Antibody Design Against a Helix-Turn-Helix Transcriptional Regulator

The target was a helix-turn-helix transcriptional regulator from Spirochaetales.

Target sequence: MSYQKDFIANLKYYRSQKGYSQAKLAEACNCQPGTIGCIECGRQFPSFELLFKISDVLEINPADLFLRNASNSLFETRKIMQDEFVAYVENFVKEKF

Starting antibody, heavy chain (HC) and light chain (LC), each numbered sequentially: VH: EVQLVESGGGLVQPGGSLRLSCAASEFNLSFYAMSWVRQAPGKGLEWVSVIRVLGTAYYADSVKGRFTISRDNSKNTLYLQMNSLRAEDTGVYYCARTYRGFFEYWGQGTLVTVSS VL: DIQMTQSPSSLSASVGDRVTITCQASQDISNALNWYQQKPGKAPKLLIFDSSNLQTGVPSRFSASGSGTDFTFTISSLQPEDIATYYCHQVMGHPRTFGQGTRLEIK

Co-folded model of the target and the binder:
Amino acid sequence: MSYQKDFIANLKYYRSQKGYSQAKLAEACNCQPGTIGCIECGRQFPSFELLFKISDVLEINPADLFLRNASNSLFETRKIMQDEFVAYVENFVKEKF
Amino acid sequence: EVQLVESGGGLVQPGGSLRLSCAASEFNLSFYAMSWVRQAPGKGLEWVSVIRVLGTAYYADSVKGRFTISRDNSKNTLYLQMNSLRAEDTGVYYCARTYRGFFEYWGQGTLVTVSS
Amino acid sequence: DIQMTQSPSSLSASVGDRVTITCQASQDISNALNWYQQKPGKAPKLLIFDSSNLQTGVPSRFSASGSGTDFTFTISSLQPEDIATYYCHQVMGHPRTFGQGTRLEIK
């Protein structure tokens, strides 16, 4: 399974769990109404800026979107991976934005 | 193990102010959404505020304009500035590490009493 | 606002009993429902997240299920240390809201 497929599956799961339609999430992230749909159908990748906005709106860690079978991941493994990856991503975001 | 320790509660008159602190240990506070949740004596739990990782803050309608959530990442500490306090703000205030909206770990709470 | 209604408000049971608490949401919240235990004089503790997943360190006698609007929390064999108030908590809509709580006592 490719990383893009994992990303799409995780995005759909967390978006749906929080009751967001694709359009509603796009509005909350201040991007074009069709952007989330394009990402979820595999036609487009998010920018890092959009990735972090999505994660912030959904109140998840950006790493959650890249975990393989995130809904089935062991809690301890997810936590360790989240802590390390989030540190890198957070520092990058603070430096660029 | 994750630990959260609240402080700064006390007795205050209506219209007064308090600043609550929540010291975090065993995790980096800057990577998580953090919340305040309160409980009036003998009553249930009420969400008060959340600060998201990128710094956006949200508040319950009952405290908007009066309370401000903030954090100091260098001190690994969360704050709640409470102004214009009212009797209905009386209760135990918990800080909580927040993940996907739910409260993974809670502090022991600090009591705020608003009384004449 | 999404209202959460717990039943019963209080419950008395004997050690070893199966205890069931229900929580109903005023609208569909998918599986965005959590359960907390608050023992007397203590802070709340997360027991269950995403409707049915046990938090690390929570005993297996605790379980939960449900999706949409109707959710169930169960203690398969009540123990003395389970004296507490139990809260459901929805995290689909803003504001996040709790049920009113169910106070559990031992006969």

Every structure and every effect described here was computed from predicted complexes, judged at the binding interface, and none was measured.

1. The first design combined HC R52I and HC T56K, both in CDR-H2. Arg52 packed against target Asp56, Val57 and Glu59, hydrogen-bonded to the backbone of Asp56 and formed a salt bridge with Glu59; Thr56 only grazed Asp56. For this double variant, the predicted strength of binding shrank, and the starting antibody remained the running best. Neither new side chain was placed with confidence. Losing the positive charge opposite Glu59 may have contributed, but the pair could not be separated.

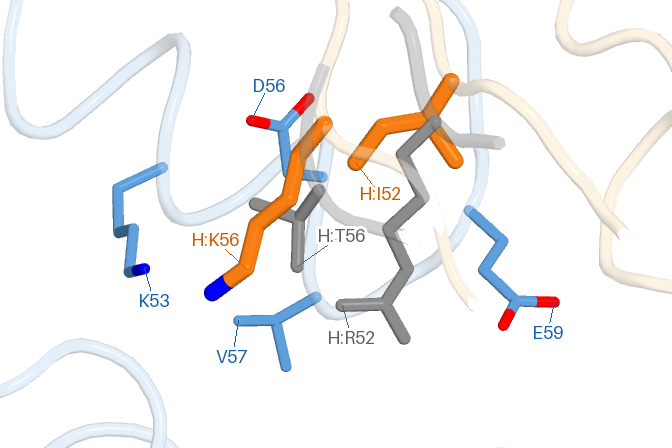
HC R52I and T56K near target Lys53, Asp56, Val57 and Glu59, with old side chains in gray, new ones in orange and target residues in blue. Throughout, dashed lines are the polar contacts of just the one model drawn; a bond that most other predictions lack is treated as absent in the text.

2. The next design paired HC R97K, in CDR-H3, with LC D50K, in CDR-L2. Arg97 sat near target Lys79, a like charge, while Asp50 hydrogen-bonded to target Gln17. Per the model, the pair probably lowered affinity for the target, so neither change was kept. Both lysines were modelled without a dependable position. R97K preserved the charge and D50K reversed it, so the light-chain change was the more drastic, though the design did not show which one mattered.

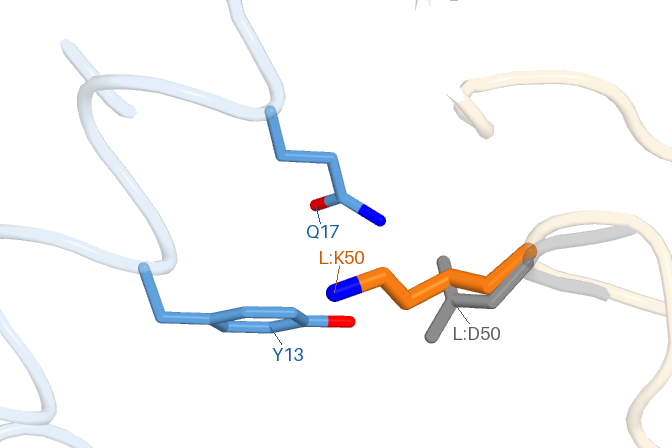
LC D50K beside target Tyr13 and Gln17, with the variant laid onto the earlier design's pose.

3. HC F31L changed a CDR-H1 residue whose ring packed against target Val86, Ala87 and Glu90. Binding was evaluated for F31L, which was predicted to neither help nor hurt, and the running best stood. Leu31 still packed against Val86 and Glu90. Elsewhere, LC Met92 gained packing on Gln17, while HC Gly101 lost its backbone hydrogen bond to Glu59. Leucine is also nonpolar, which may be why it served about as well.

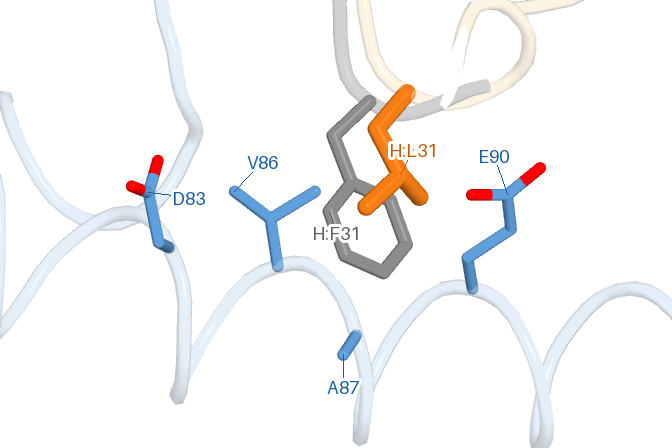
HC F31L near target Asp83, Val86, Ala87 and Glu90.

4. HC Y105E replaced a tyrosine late in CDR-H3 that made only glancing contact with target Phe75 and Lys79. For the Y105E variant, the predicted strength of binding persisted at about the same level, and the change was not carried forward. Glu105 held no steady contact with the target, even with Lys79 in the vicinity. The likely reason is that there was little interaction here to lose.

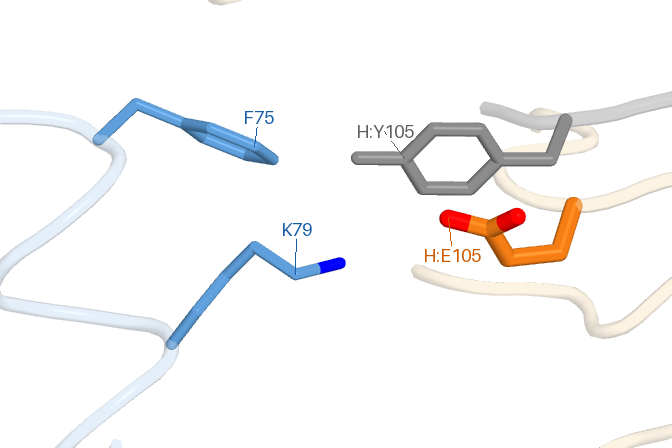
HC Y105E near target Phe75 and Lys79.

5. HC L54N altered a CDR-H2 residue whose side chain packed against target Phe52 and Asp56 and whose backbone hydrogen-bonded to Asp56. Per the model, L54N probably lowered affinity for the target, and Leu54 was retained. The position of Asn54 was left uncertain. Asparagine is polar, so it was probably a poorer partner than leucine for the aromatic ring of Phe52.

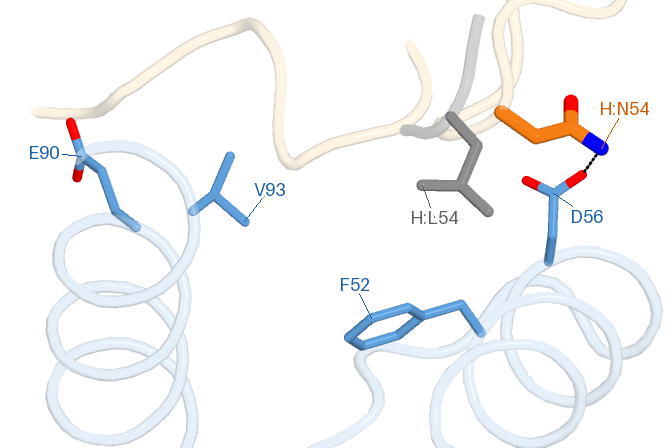
HC L54N near target Phe52, Asp56, Glu90 and Val93.

6. LC A32N changed a CDR-L1 alanine that just brushed target Gln17. Binding was evaluated for A32N, which was predicted to help, and the variant became the running best. The Asn32 side chain hydrogen-bonded to the backbone of Gln17 and also to Lys18. Alanine's methyl group can make no such bonds, so the gain probably came from asparagine's polar side chain.

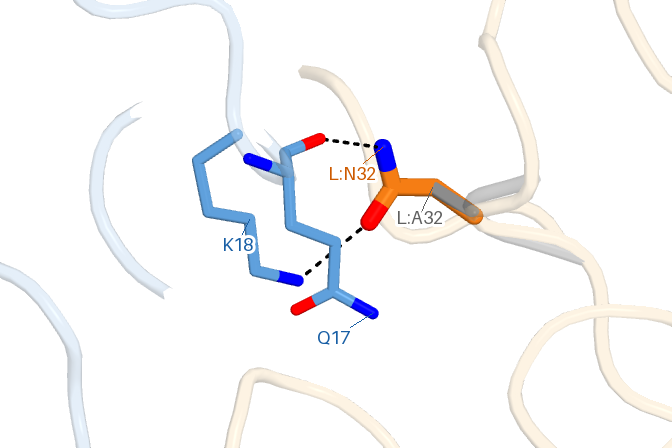
LC A32N beside target Gln17 and Lys18, with the old binder laid onto the new pose.

7. With LC Asn32 in place, the next design joined HC Y99E and HC R100Y, neighbors in CDR-H3. Tyr99 packed against target Ile60 and Asp64 and hydrogen-bonded to Asp64. Arg100 packed against Tyr14 and Ile60, while its backbone hydrogen-bonded to Lys18 and to the backbone of Glu59. For the double variant, the predicted strength of binding shrank greatly, and neither change was kept. Neither replacement settled into a trustworthy position. A glutamate facing Asp64 would bring two negative charges together, a possible cause, but the effect of R100Y was not isolated.

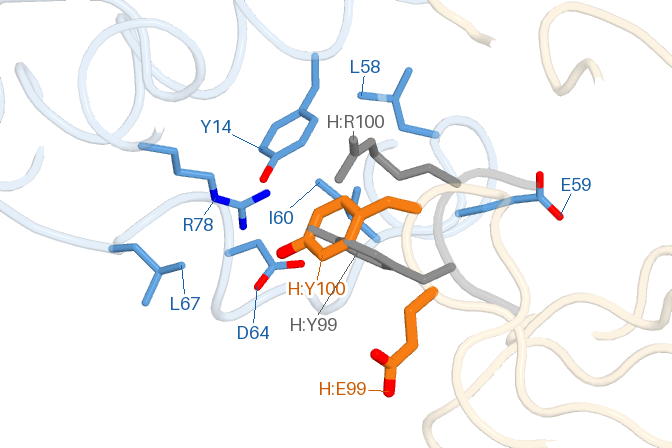
HC Y99E and R100Y near target Tyr14, Leu58, Glu59, Ile60, Asp64, Leu67 and Arg78, with the variant laid onto the earlier design's pose.

8. LC S30L changed a CDR-L1 serine that lightly touched target Gln17. Per the model, S30L probably boosted affinity for the target, and it joined LC Asn32 in the running best. Leu30 made light contact with Ser16, Gln17 and Gly19. The larger side chain reached more residues, but such slight contacts do not fully explain the improvement.

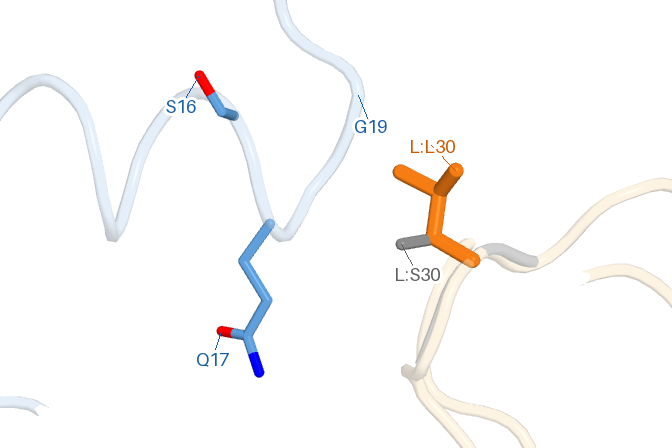
LC S30L near target Ser16, Gln17 and Gly19, with the old binder laid onto the new pose.

9. HC R52I was now made alone. Arg52 packed against target Asp56, Val57 and Glu59 and kept its salt bridge with Glu59. Binding was evaluated for R52I, which was predicted to hurt it severely, so Arg52 stayed. Ile52 packed only against Asp56. Isoleucine carries no charge to pair with Glu59, the probable reason for the loss. This design showed that R52I was damaging without T56K beside it.

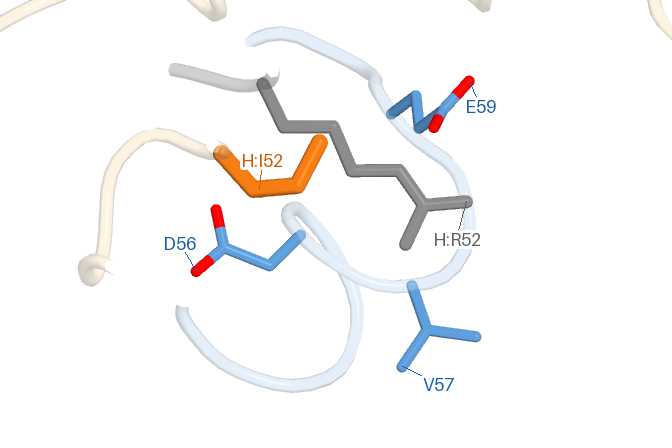
HC R52I near target Asp56, Val57 and Glu59.

10. HC Y105W returned to the end of CDR-H3, where Tyr105 had no lasting contact with the target in the running best. For the Y105W variant, the predicted strength of binding persisted, and the tyrosine was kept. Trp105 found no stable contact either. A larger aromatic ring apparently gained nothing at a position so loosely engaged.

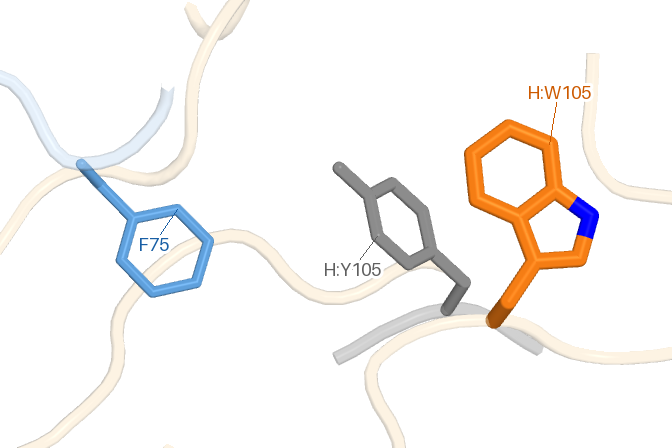
HC Y105W near target Phe75.

11. HC F31L was tried again, now alongside LC Leu30 and LC Asn32. Phe31 packed against target Val86 and Ala87. Per the model, F31L probably did not alter affinity for the target, and the running best was unchanged. This time Leu31 kept no steady contact. The packing made by Phe31 therefore seemed to contribute little in this pose.

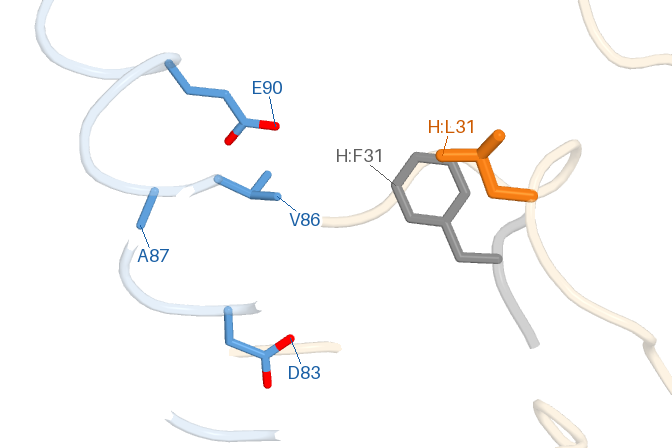
HC F31L near target Asp83, Val86, Ala87 and Glu90 in the later design.

12. HC R100T was combined with LC T56N, in CDR-L2. Arg100 packed against target Tyr14 and Ile60 and hydrogen-bonded to Gln17, with further backbone bonds to Lys18 and Glu59; LC Thr56 had no steady contact. Binding was evaluated for the pair, which was predicted to hurt it, and neither change was adopted. Thr100 kept the backbone bonds and the packing on Tyr14 but lost Ile60 and Gln17, perhaps because threonine is shorter. LC Asn56 made no steady contact, though its share was not tested separately.

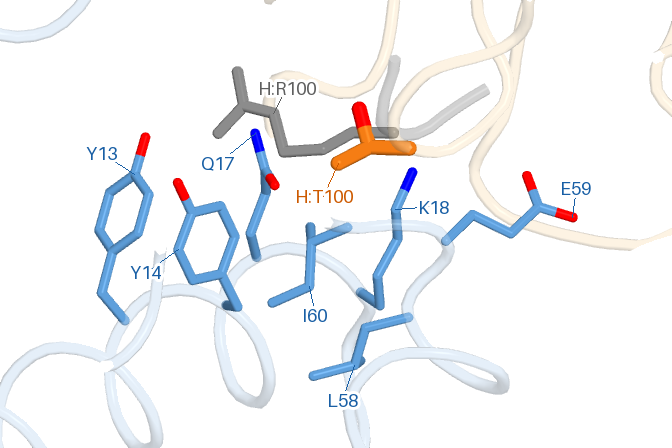
HC R100T near target Tyr13, Tyr14, Gln17, Lys18, Leu58, Glu59 and Ile60.

13. HC F31M again replaced the phenylalanine packed against target Val86 and Ala87. For the F31M variant, the predicted strength of binding persisted, and Phe31 remained. Met31 packed against Val86 and Glu90. As with leucine, one largely nonpolar side chain probably stood in for another at little cost.

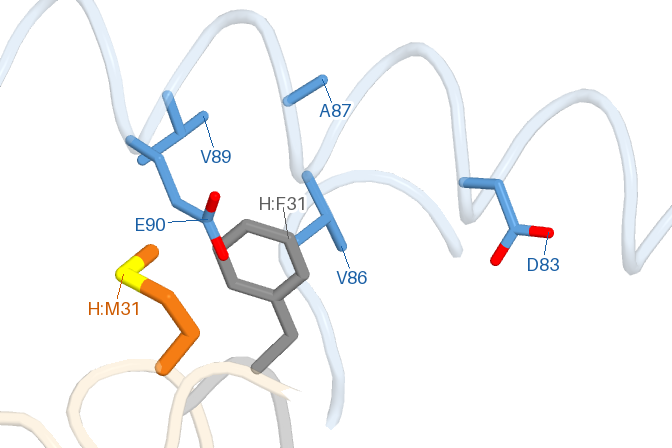
HC F31M near target Asp83, Val86, Ala87, Val89 and Glu90.

14. HC G101A changed a CDR-H3 glycine whose backbone hydrogen-bonded to target Glu59. Per the model, G101A probably lowered affinity for the target, and the glycine was kept. Ala101 merely skimmed Glu59. Nearby, Tyr99 lost its packing on Ile60 and Arg100 its backbone bond to Lys18, although LC Leu30 gained packing on Gln17. Even one added methyl group may have disturbed this part of the loop.

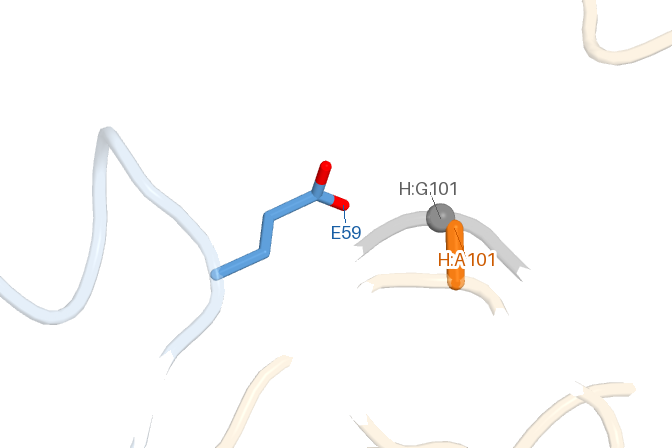
HC G101A near target Glu59.

15. HC Y99H and HC R100N were introduced together. Tyr99 packed against target Ile60 and Asp64 and hydrogen-bonded to Asp64; Arg100 had the same contacts as in design 12. Binding was evaluated for the pair, which was predicted to help, and both changes entered the running best. His99 hydrogen-bonded to Tyr14, Asp64 and Arg78 and packed against those residues, Ile60 and Leu74. The Asn100 side chain hydrogen-bonded to Gln17 and Lys18, and the backbone bonds at this position survived. The whole pose shifted: HC Phe31 moved onto Phe52, Tyr32 onto Asn61 and Ala33 onto Glu59, while Gly101 lost its backbone bond. Two polar side chains able to hydrogen-bond probably suited this polar patch, but their separate shares are unknown.

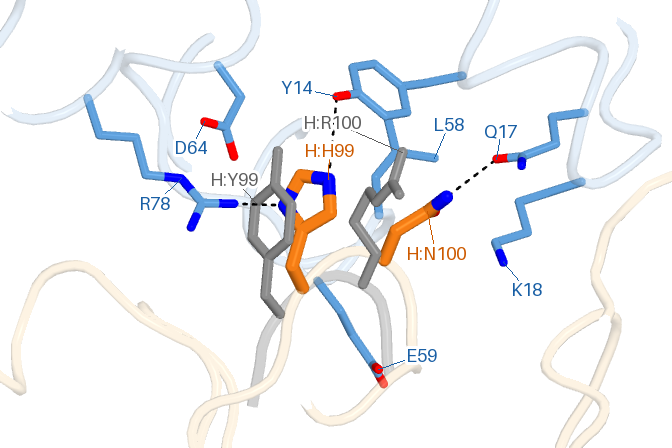
HC Y99H and R100N near target Tyr14, Gln17, Lys18, Leu58, Glu59, Asp64 and Arg78.

The overall best was this last design, carrying LC S30L, LC A32N, HC Y99H and HC R100N. It was predicted to bind far better than the starting antibody, with moderate confidence in its interface.

Final antibody sequence: VH: EVQLVESGGGLVQPGGSLRLSCAASEFNLSFYAMSWVRQAPGKGLEWVSVIRVLGTAYYADSVKGRFTISRDNSKNTLYLQMNSLRAEDTGVYYCARTHNGFFEYWGQGTLVTVSS VL: DIQMTQSPSSLSASVGDRVTITCQASQDILNNLNWYQQKPGKAPKLLIFDSSNLQTGVPSRFSASGSGTDFTFTISSLQPEDIATYYCHQVMGHPRTFGQGTRLEIK

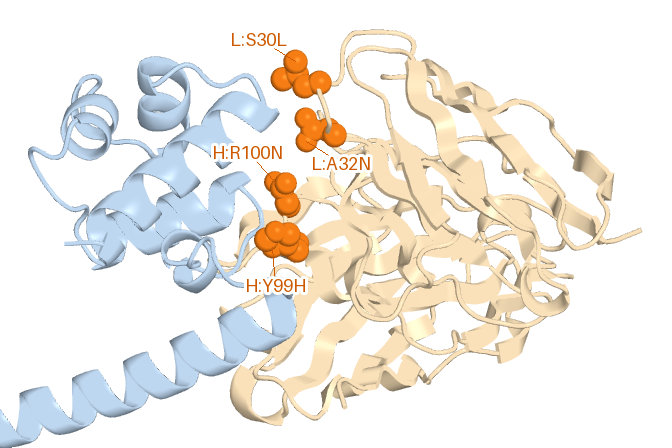
The whole final complex, with the target in pale blue, the binder in pale orange and the side chains that differ from the start as orange spheres.

The predictions favor a binder that answers this target's charged and polar surface with matched side chains. At HC 52 they favor a positively charged arginine, which pairs with target Glu59; isoleucine fared worse both alone and in a pair. At HC 54 they favor nonpolar leucine against Phe52, not asparagine. At LC 32, asparagine suits Gln17 and Lys18, and at LC 30 leucine is preferred to serine, for reasons the contacts only partly show. LC Asp50 hydrogen-bonds to Tyr13 and Gln17 in the final model; reversing its charge is best avoided, though that was tested only alongside another change.

At HC 99 and 100, histidine and asparagine are favored as a pair, while glutamate with tyrosine is strongly disfavored. Threonine at HC 100 also did worse, with a light-chain change present. HC 101 is best left as glycine. By contrast, HC 105 tolerated glutamate and tryptophan, and HC 31 tolerated leucine and methionine, although HC 31 was tested only before the pose shifted and Phe31 moved onto Phe52.